Interviewer: The target is a bacteriocin immunity protein from Lactobacillaceae: MSTQSQITQTQVLDAISRAALMLERQDAAQSGLQLLLNEFRRSLLQTSGQAATTVLYHGKIKSYLLQHPSNYPDSVAALSSLLDHFVAAQ

The starting design is an antibody Fv: VH: EVQLVQSGAEVKKPGSSVKVSCKASGGTLSRYLISWVRQAPGQGLEWMGGILQRLEDTNYAQKFQGRVTITADESTSTAYMELSSLRSEDTAVYYCARGSPENPYGYIASWGQGTLVTVSS VL: NFMLTQPHSVSESPGKTVTISCTRSSGSINNFYVYWYQQRPGSAPTTVIYRNDERASGVPDRFSGSIDSSSNSASLTISGLKTEDEADYYCQSVDYSDYAWVFGGGTKLTVL

The two are predicted to dock like this:
């Protein structure tokens, strides 16, 4: 059982990686999400996980998913849920 | 539970290279971090680098940058670590270790049996 | 960049409790996971604790992990010590700036 009760930068970075690991390379929507997730991960590493960066990319990801329907893997929904909770706690 | 089976022990001369293999039985490697850790006689664990093939992400410890190359072959479920310009202080047991999808960069789920590399002049 | 510092050795009698510390030199330990590995002589390491306090599959519940913010350290606690617990123990964490793995120097546990 984890002793941490709040969502950390490490948990966000890991969730981004879990989501990216399961994307279908041949699906155009999922390829585009891969690029967005890479951008999010890179931005967090440069800014040491600033909350503003997470809020920004949460919005970009939600908009992307609405505009590009696909059979996304469960790890994408898990990332979206994690980000929902992160933003709600800000 | 996956088994990681490494190639056999090797005796090398200084200045040469060694390539150690790590094969996953009953599973894949491409979605898992495969990390390489060595241990010189009587010493602690020393991380050398790792590859997460699906994300095209390979990272090396600064100490080994320029001498180590880590690769993976998805079709054979085998990872490789090649260390060049060998020196006597490279004598060690070399371990591969496979991570977990839950913590892609921070968790070792299983370890290979180790490969002794002896560098003798 | 950070270091993980462990005592070189610890010893205790069978049936007693031992705690092995792992102190992080910089950055708050609350923000990063700590993992613990056991290595018996002549064997490959095995994972005993992941994510600070979660036991790996097959690890007895007498093994536990914790972190402490005030000392910026993690601890591996082994209660009901058995002679088979005699091993080297390593803590590990990730430096997320370059994804490097950082191991502590290791602690030799002797069960007297």
């Amino acid at each position: 059982m984890s002793t941490q009760s709040q969502i950390t930068q490490t948990q966000v970075l890991d969730a981004i990686s879990r989501a990216a690991l399961m994307l279908e390379r041949q699906d155009a929507a999922q390829s585009g999400l891969q690029l967005l997730l890479n951008e999010f991960r890179r931005s967090l590493l440069q800014t040491s996980g600033q909350a503003a960066t997470t809020v920004l990319y949460h919005g970009k990801i939600k908009s992307y998913l609405l505009q590009h329907p696909s059979n996304y893997p469960d790890s994408v929904a898990a990332l979206s849920s994690l980000l929902d909770h992160f933003v709600a706690a800000q | 539970e996956v088994q990681l089976v490494q190639s056999g022990a090797e005796v090398k001369k200084p200045g040469s290279s060694v390539k150690v293999s790590c094969k996953a039985s009953g599973g894949t490697l491409s979605r898992y971090l495969i990390s390489w850790v060595r241990q010189a006689p009587g010493q602690g664990l020393e991380w050398m680098g790792g590859i997460l093939q699906r994300l095209e992400d390979t990272n090396y410890a600064q100490k080994f940058q320029g001498r180590v190359t880590i690769t993976a072959d998805e079709s054979t479920s085998t990872a490789y670590m090649e260390l060049s310009s060998l020196r006597s202080e490279d004598t060690a047991v070399y371990y591969c270790a496979r991570g977990s999808p839950e913590n892609p960069y921070g968790y070792i789920a299983s370890w290979g049996q180790g490969t002794l590399v002896t560098v003798s002049s | 960049n950070f270091m993980l510092t462990q005592p070189h050795s610890v010893s205790e009698s069978p049936g007693k409790t031992v705690t092995i510390s792992c102190t992080r030199s910089s950055g708050s330990i609350n923000n990063f996971y700590v993992y613990w590995y056991q290595q018996r002589p002549g064997s490959a390491p095995t994972t005993v604790i992941y994510r600070n306090d979660e036991r790996a599959s097959g690890v007895p519940d007498r093994f536990s992990g914790s972190i402490d913010s005030s000392s910026n350290s993690a601890s591996l606690t082994i209660s009901g010590l058995k002679t088979e617990d005699e091993a080297d123990y390593y803590c590990q964490s990730v430096d997320y700036s370059d994804y490097a793995w950082v191991f502590g120097g290791g602690t030799k546990l002797t069960v007297l």

How does it sit on the target?

Designer: Every structure and binding outcome here is a prediction from a modelled interface, not a measurement. Numbering is sequential along each chain, and binder residues are marked VH or VL.

The Fv covers a mostly helical face. VH Leu52, Arg54, Leu55 and Pro104 gather around target Leu21, whose backbone hydrogen-bonds to VH Arg31. Target Asp14 takes hydrogen bonds from VH Asn103 and VL Tyr96, while VL Asn31 and Tyr33 meet target Thr10. Target Arg41 forms a salt bridge with VH Asp57 and a hydrogen bond with VL Tyr99.

Interviewer: What does VL Asn31Ala do in CDR-L1?

Designer: It is predicted to weaken binding. The asparagine hydrogen-bonds to target Thr10 through its own backbone, which alanine also has, so that contact alone doesn't explain the loss. The mutant cannot be placed reliably on the target.

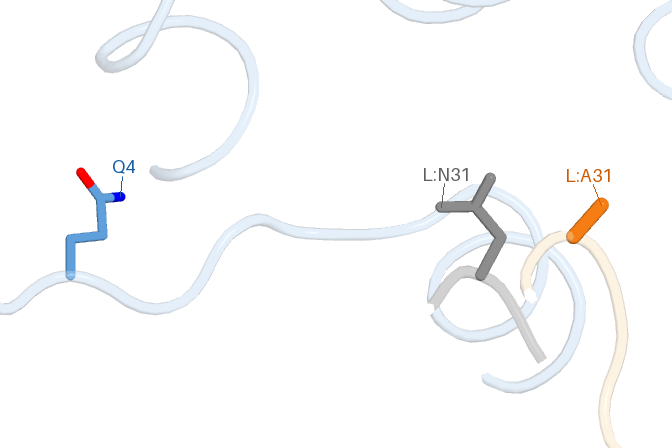
VL Asn31Ala is shown with target Gln4, with the old side chain gray, the new one orange and the target blue. Only one of the repeated predictions is pictured each time, with dashes for its possible hydrogen bonds; some don't hold up in repeat predictions, and the text doesn't count them.

Interviewer: And VL Tyr96Asp, in CDR-L3?

Designer: The modelled interface deteriorates. Tyrosine lies against target Thr10 and Leu13 and hydrogen-bonds to Asp14. The mutant's pose is uncertain, but losing the ring and bringing a negative charge toward target Asp14 could both hurt.

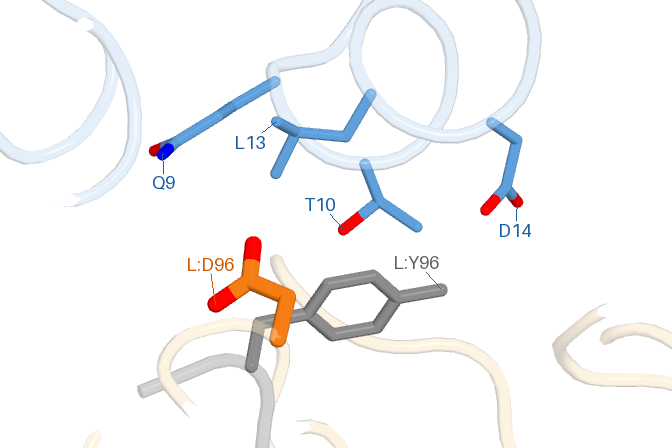
The VL Tyr96Asp mutant is laid onto the earlier pose, with target Gln9, Thr10, Leu13 and Asp14.

Interviewer: What about VH Asn103Asp, in CDR-H3?

Designer: Predicted binding is about the same, so the starting design stays. A hydrogen bond to target Asp14 gives way to two neighboring negative charges. New contacts elsewhere, including a salt bridge from VH Glu56 to target Arg42, may offset the repulsion.

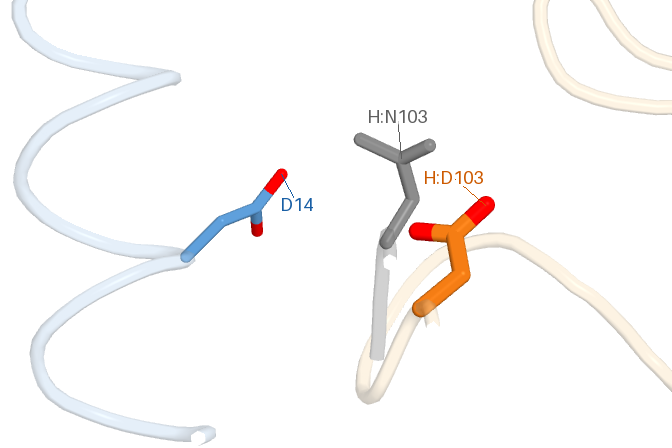
VH Asn103Asp is shown with target Asp14.

Interviewer: How does VH Arg54Tyr fare in CDR-H2?

Designer: It is predicted to strengthen binding and becomes the best design so far. Arginine puts a positive charge near target Arg25. Tyrosine keeps the contact with target Leu21 and the hydrogen bond to the Leu23 backbone, and also rests against Arg25, bonding to it through its own backbone. Replacing repulsion with packing probably helps. Elsewhere, VH Arg31 gains a salt bridge to target Glu24, and VL Tyr99 loses its bond to target Arg41.

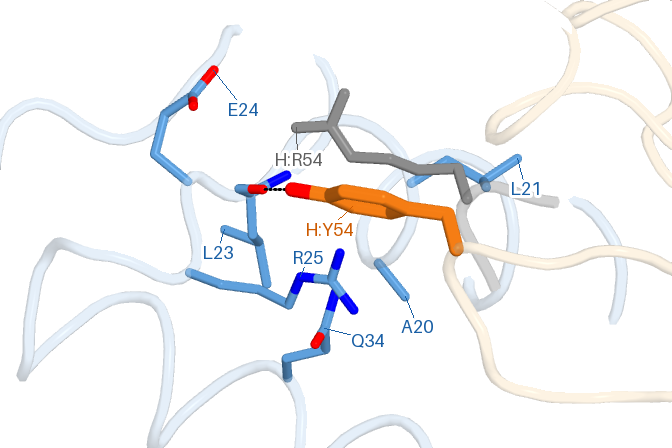
VH Arg54Tyr appears with target Ala20, Leu21, Leu23, Glu24, Arg25 and Gln34.

Interviewer: On that background, what does VH Asn103Ser do?

Designer: It is computed to be unfavorable. Here the asparagine only grazes target Asp14 and Arg18. Serine forms a hydrogen bond to Asp14 while VL Tyr96 loses its own, an exchange that doesn't clearly explain the decline.

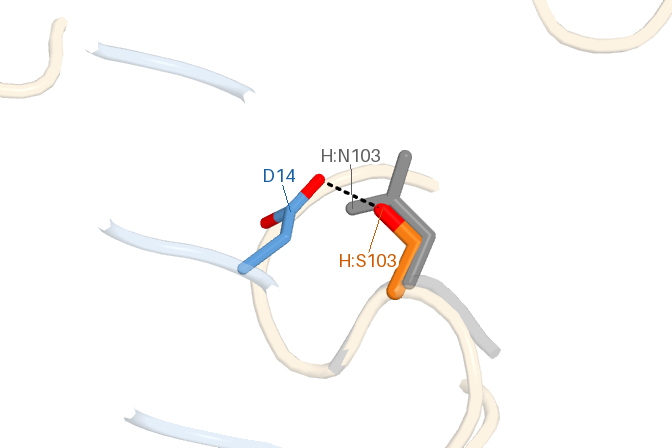
VH Asn103Ser is drawn with target Asp14.

Interviewer: And VH Pro101Leu, in the same loop?

Designer: The modelled interface improves, and the mutation is carried forward. Proline makes only marginal contact with target Arg18, whereas leucine settles against target Met22. The likely benefit is a longer nonpolar side chain reaching a hydrophobic partner.

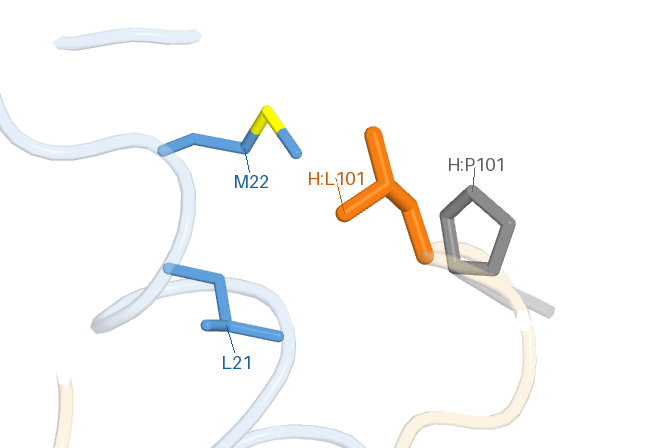
VH Pro101Leu is shown with target Leu21 and Met22.

Interviewer: What happens with VL Tyr96Arg?

Designer: Binding is predicted to weaken. Tyrosine's contacts with target Thr10, Leu13 and Asp14 are replaced by hydrogen bonds to target Gln50 and the Thr47 backbone. Some packing appears elsewhere, but VH Arg31 loses its salt bridge. The new polar contacts seem a poor substitute for a ring lying against the helix.

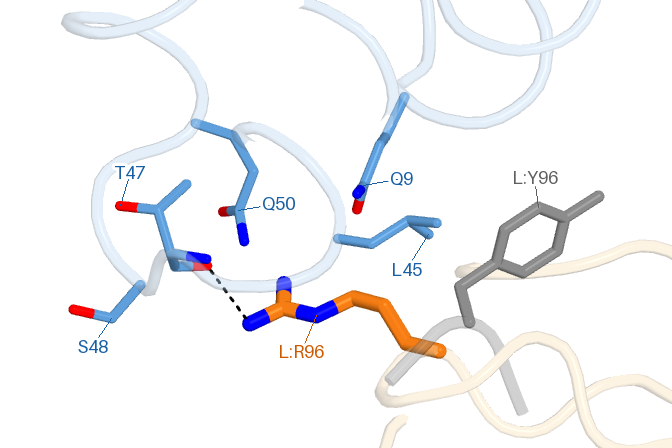
VL Tyr96Arg is shown with the old binder laid onto the new pose, alongside target Gln9, Leu45, Thr47, Ser48 and Gln50.

Interviewer: What about VH Tyr105Leu, in CDR-H3?

Designer: It is computed to be roughly neutral and isn't kept. Leucine preserves tyrosine's contact with target Ser17 and adds Leu13, and VH Leu55 reaches target Gln34. VL Tyr96 loses its hydrogen bond to target Asp14, so gains and losses may cancel.

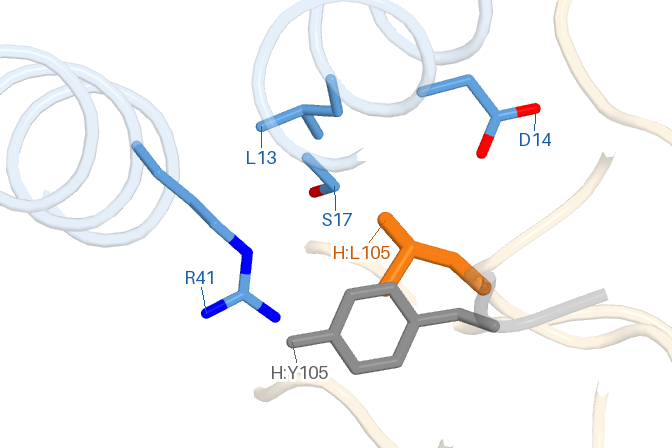
VH Tyr105Leu appears with target Leu13, Asp14, Ser17 and Arg41.

Interviewer: And VH Tyr105Gln?

Designer: That one is predicted to weaken binding. Glutamine hydrogen-bonds to target Ser17 and Arg41, but the ring's packing goes, along with the VH Arg31 salt bridge and the VL Tyr96 hydrogen bond. Since leucine is tolerated, nonpolar contact may matter more here than added hydrogen bonds.

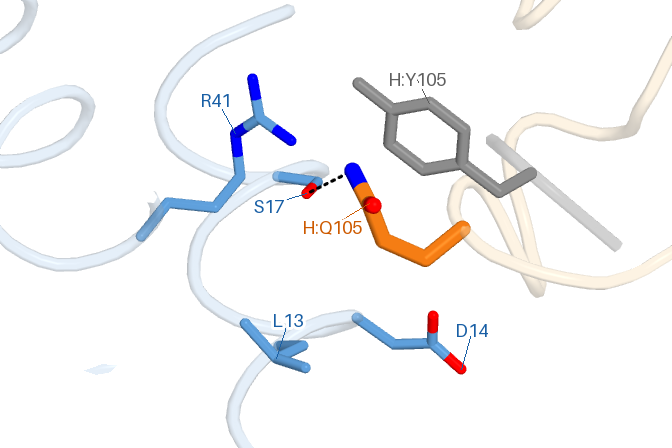
VH Tyr105Gln is drawn with target Leu13, Asp14, Ser17 and Arg41.

Interviewer: How does VL Tyr99Asp fare in CDR-L3?

Designer: It is computed to be favorable and joins the two VH mutations in the best design so far. Tyrosine's contact with target Leu45 is traded for a salt bridge to target Arg41, which VH Tyr105 now also leans against. The new charge pair appears to outweigh several losses: the salt bridges from VH Asp57 to target Arg41 and from VH Arg31 to target Glu24, and the VL Tyr96 bond to target Asp14.

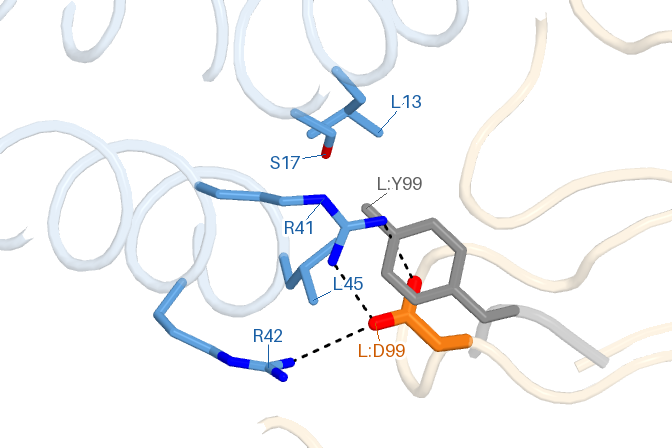
VL Tyr99Asp is shown with target Leu13, Ser17, Arg41, Arg42 and Leu45.

Interviewer: What does VH Arg31Ser do in CDR-H1?

Designer: The modelled interface deteriorates sharply. Arginine hydrogen-bonds to the backbone of target Leu21, and serine is probably too short to do the same. No dependable pose emerges for the mutant, so that explanation is tentative.

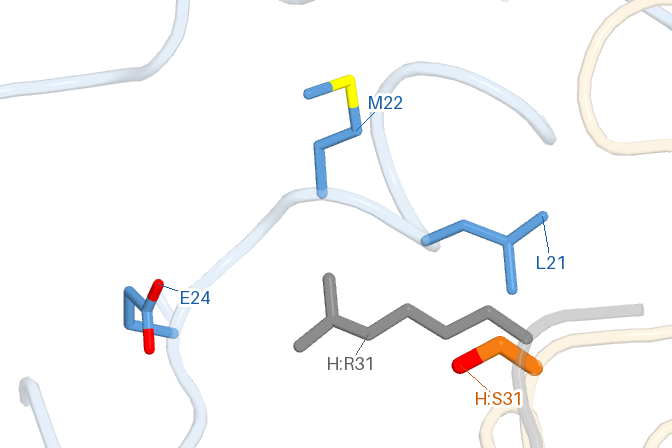
VH Arg31Ser appears with target Leu21, Met22 and Glu24.

Interviewer: And VH Asp57Gln, in CDR-H2?

Designer: Weaker binding is predicted. The aspartate now only skims target Arg41, and glutamine scarcely reaches target Asn38, so direct contacts explain little. A negative charge near Arg41 may help even without a salt bridge.

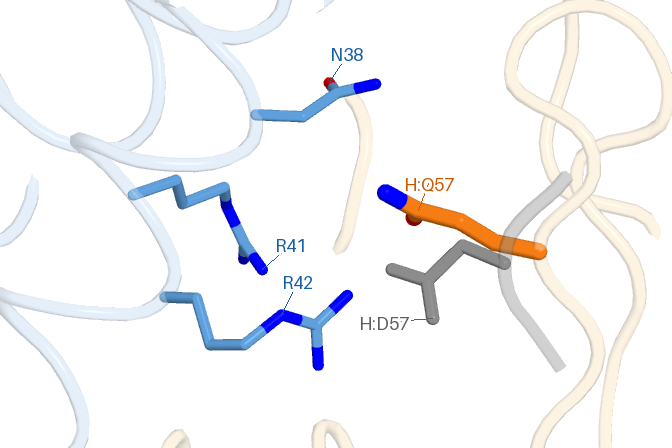
VH Asp57Gln is drawn with target Asn38, Arg41 and Arg42.

Interviewer: What about VL Asp99Gln?

Designer: The change is computed to be unfavorable. Glutamine hydrogen-bonds to target Arg41 and touches Leu45, but these neutral contacts apparently cannot replace aspartate's salt bridge.

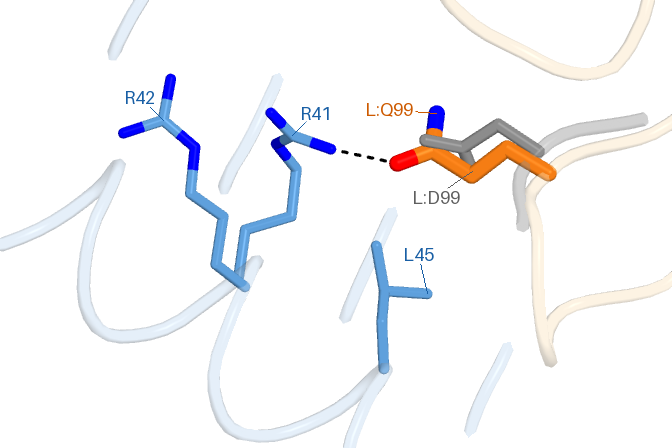
VL Asp99Gln is shown with target Arg41, Arg42 and Leu45.

Interviewer: What happens with VH Asn103Arg?

Designer: It is predicted to weaken binding greatly. Asparagine's hydrogen bond to target Asp14 disappears, and VH Pro104 loses contact with that residue too. Arginine forms no salt bridge there, merely brushing target Asp14 and Arg18. It may be too bulky, and Arg18 may repel it.

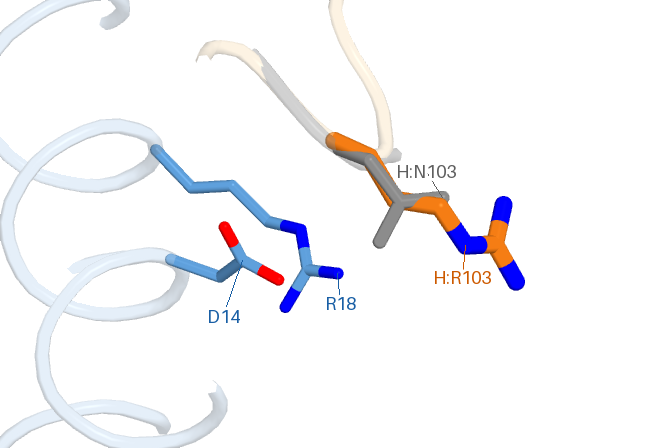
VH Asn103Arg appears with target Asp14 and Arg18.

Interviewer: How does VL Asp99Leu fare?

Designer: The modelled interface deteriorates. Leucine rests on target Leu45 and gives up the salt bridge to Arg41. VH Asp57 regains its bridge to that arginine, which suggests the charge pair is worth more when it comes from VL position 99.

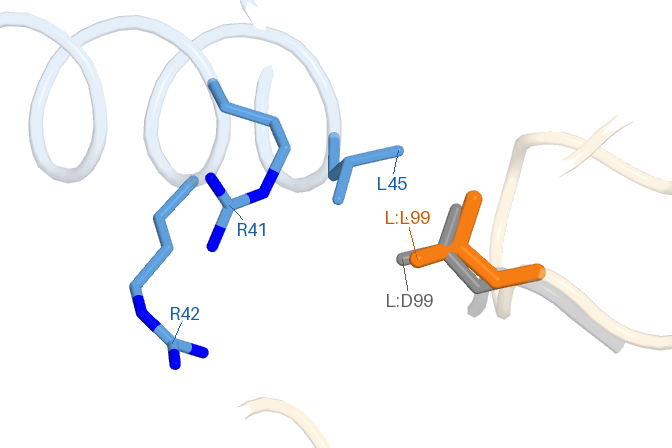
VL Asp99Leu is drawn with target Arg41, Arg42 and Leu45.

Interviewer: And VL Asp99Pro?

Designer: It is computed to be strongly unfavorable. The bridge to target Arg41 again passes to VH Asp57, but proline hardly reaches target Leu45. Its rigid backbone may also distort the loop, which would help explain a larger drop than with leucine.

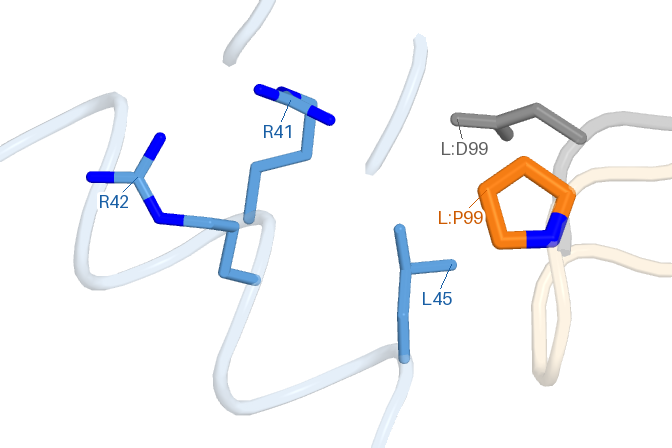
VL Asp99Pro is shown with target Arg41, Arg42 and Leu45.

Interviewer: What does VH Pro104Ala do in CDR-H3?

Designer: Predicted binding is far weaker. Proline nestles among target Asp14, Ser17, Arg18 and Leu21, while the mutant has no trustworthy placement. Alanine probably fills that space less well and leaves the loop more flexible.

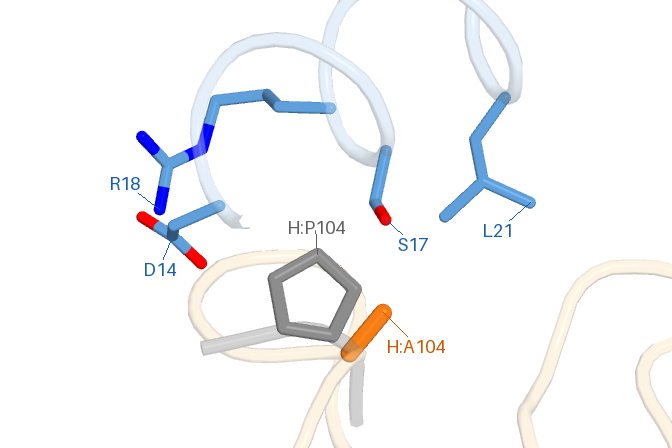
VH Pro104Ala appears with target Asp14, Ser17, Arg18 and Leu21.

Interviewer: What about VH Tyr105Trp?

Designer: It is predicted to weaken binding. Tryptophan keeps tyrosine's contacts with target Ser17 and Arg41 and adds a hydrogen bond to Ser17. Meanwhile, target Asp14 loses its bond to VH Asn103 and regains one to VL Tyr96. The larger ring may nudge the loop, though the contacts don't settle it.

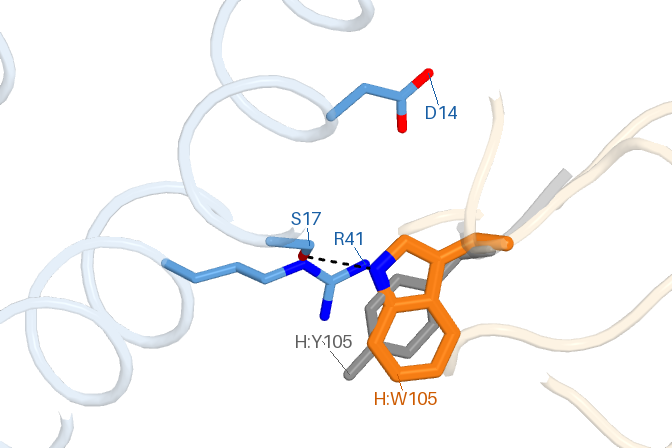
VH Tyr105Trp is drawn with target Asp14, Ser17 and Arg41.

Interviewer: Which design comes out best overall?

Designer: The one carrying VH Arg54Tyr, VH Pro101Leu and VL Tyr99Asp: VH: EVQLVQSGAEVKKPGSSVKVSCKASGGTLSRYLISWVRQAPGQGLEWMGGILQYLEDTNYAQKFQGRVTITADESTSTAYMELSSLRSEDTAVYYCARGSLENPYGYIASWGQGTLVTVSS VL: NFMLTQPHSVSESPGKTVTISCTRSSGSINNFYVYWYQQRPGSAPTTVIYRNDERASGVPDRFSGSIDSSSNSASLTISGLKTEDEADYYCQSVDYSDDAWVFGGGTKLTVL

It is predicted to bind far better than the starting design, with moderate confidence in the modelled interface.

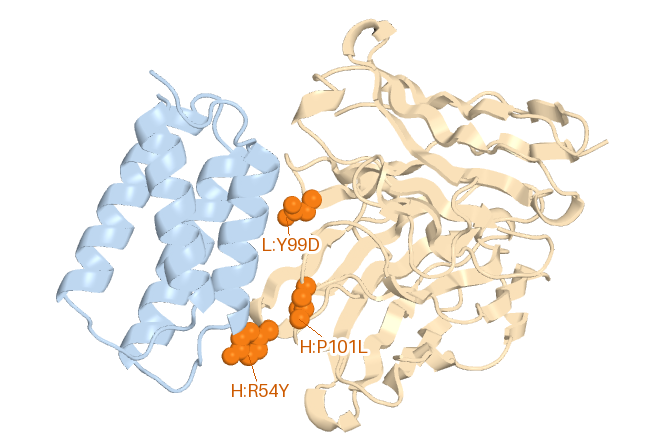
The final complex shows the target in pale blue and the binder in pale orange, with side chains that differ from the start as orange spheres.

Interviewer: So what does this target want from a binder?

Designer: The predictions favor nonpolar packing around target Leu21 and Met22, supplied by VH Leu52, Leu55, Leu101 and Pro104, with an uncharged aromatic at VH 54 beside target Arg25. They favor acidic side chains near target Arg41, with VL Asp99 making the salt bridge and VH Asp57 close by. They also favor keeping the long reach of VH Arg31 to the target backbone, and VL Asn31 and the ring of VL Tyr96 near target Thr10. At VH 103, asparagine and aspartate do about equally well, as do tyrosine and leucine at VH 105.

The largest predicted penalties come from shortening VH Arg31 or Pro104, or placing arginine at VH 103 or proline at VL 99. The models also disfavor either charge at VL 96, neutral replacements for the two aspartates, serine at VH 103, and glutamine or tryptophan at VH 105. On this surface, an added hydrogen bond alone is a poor guide to predicted binding.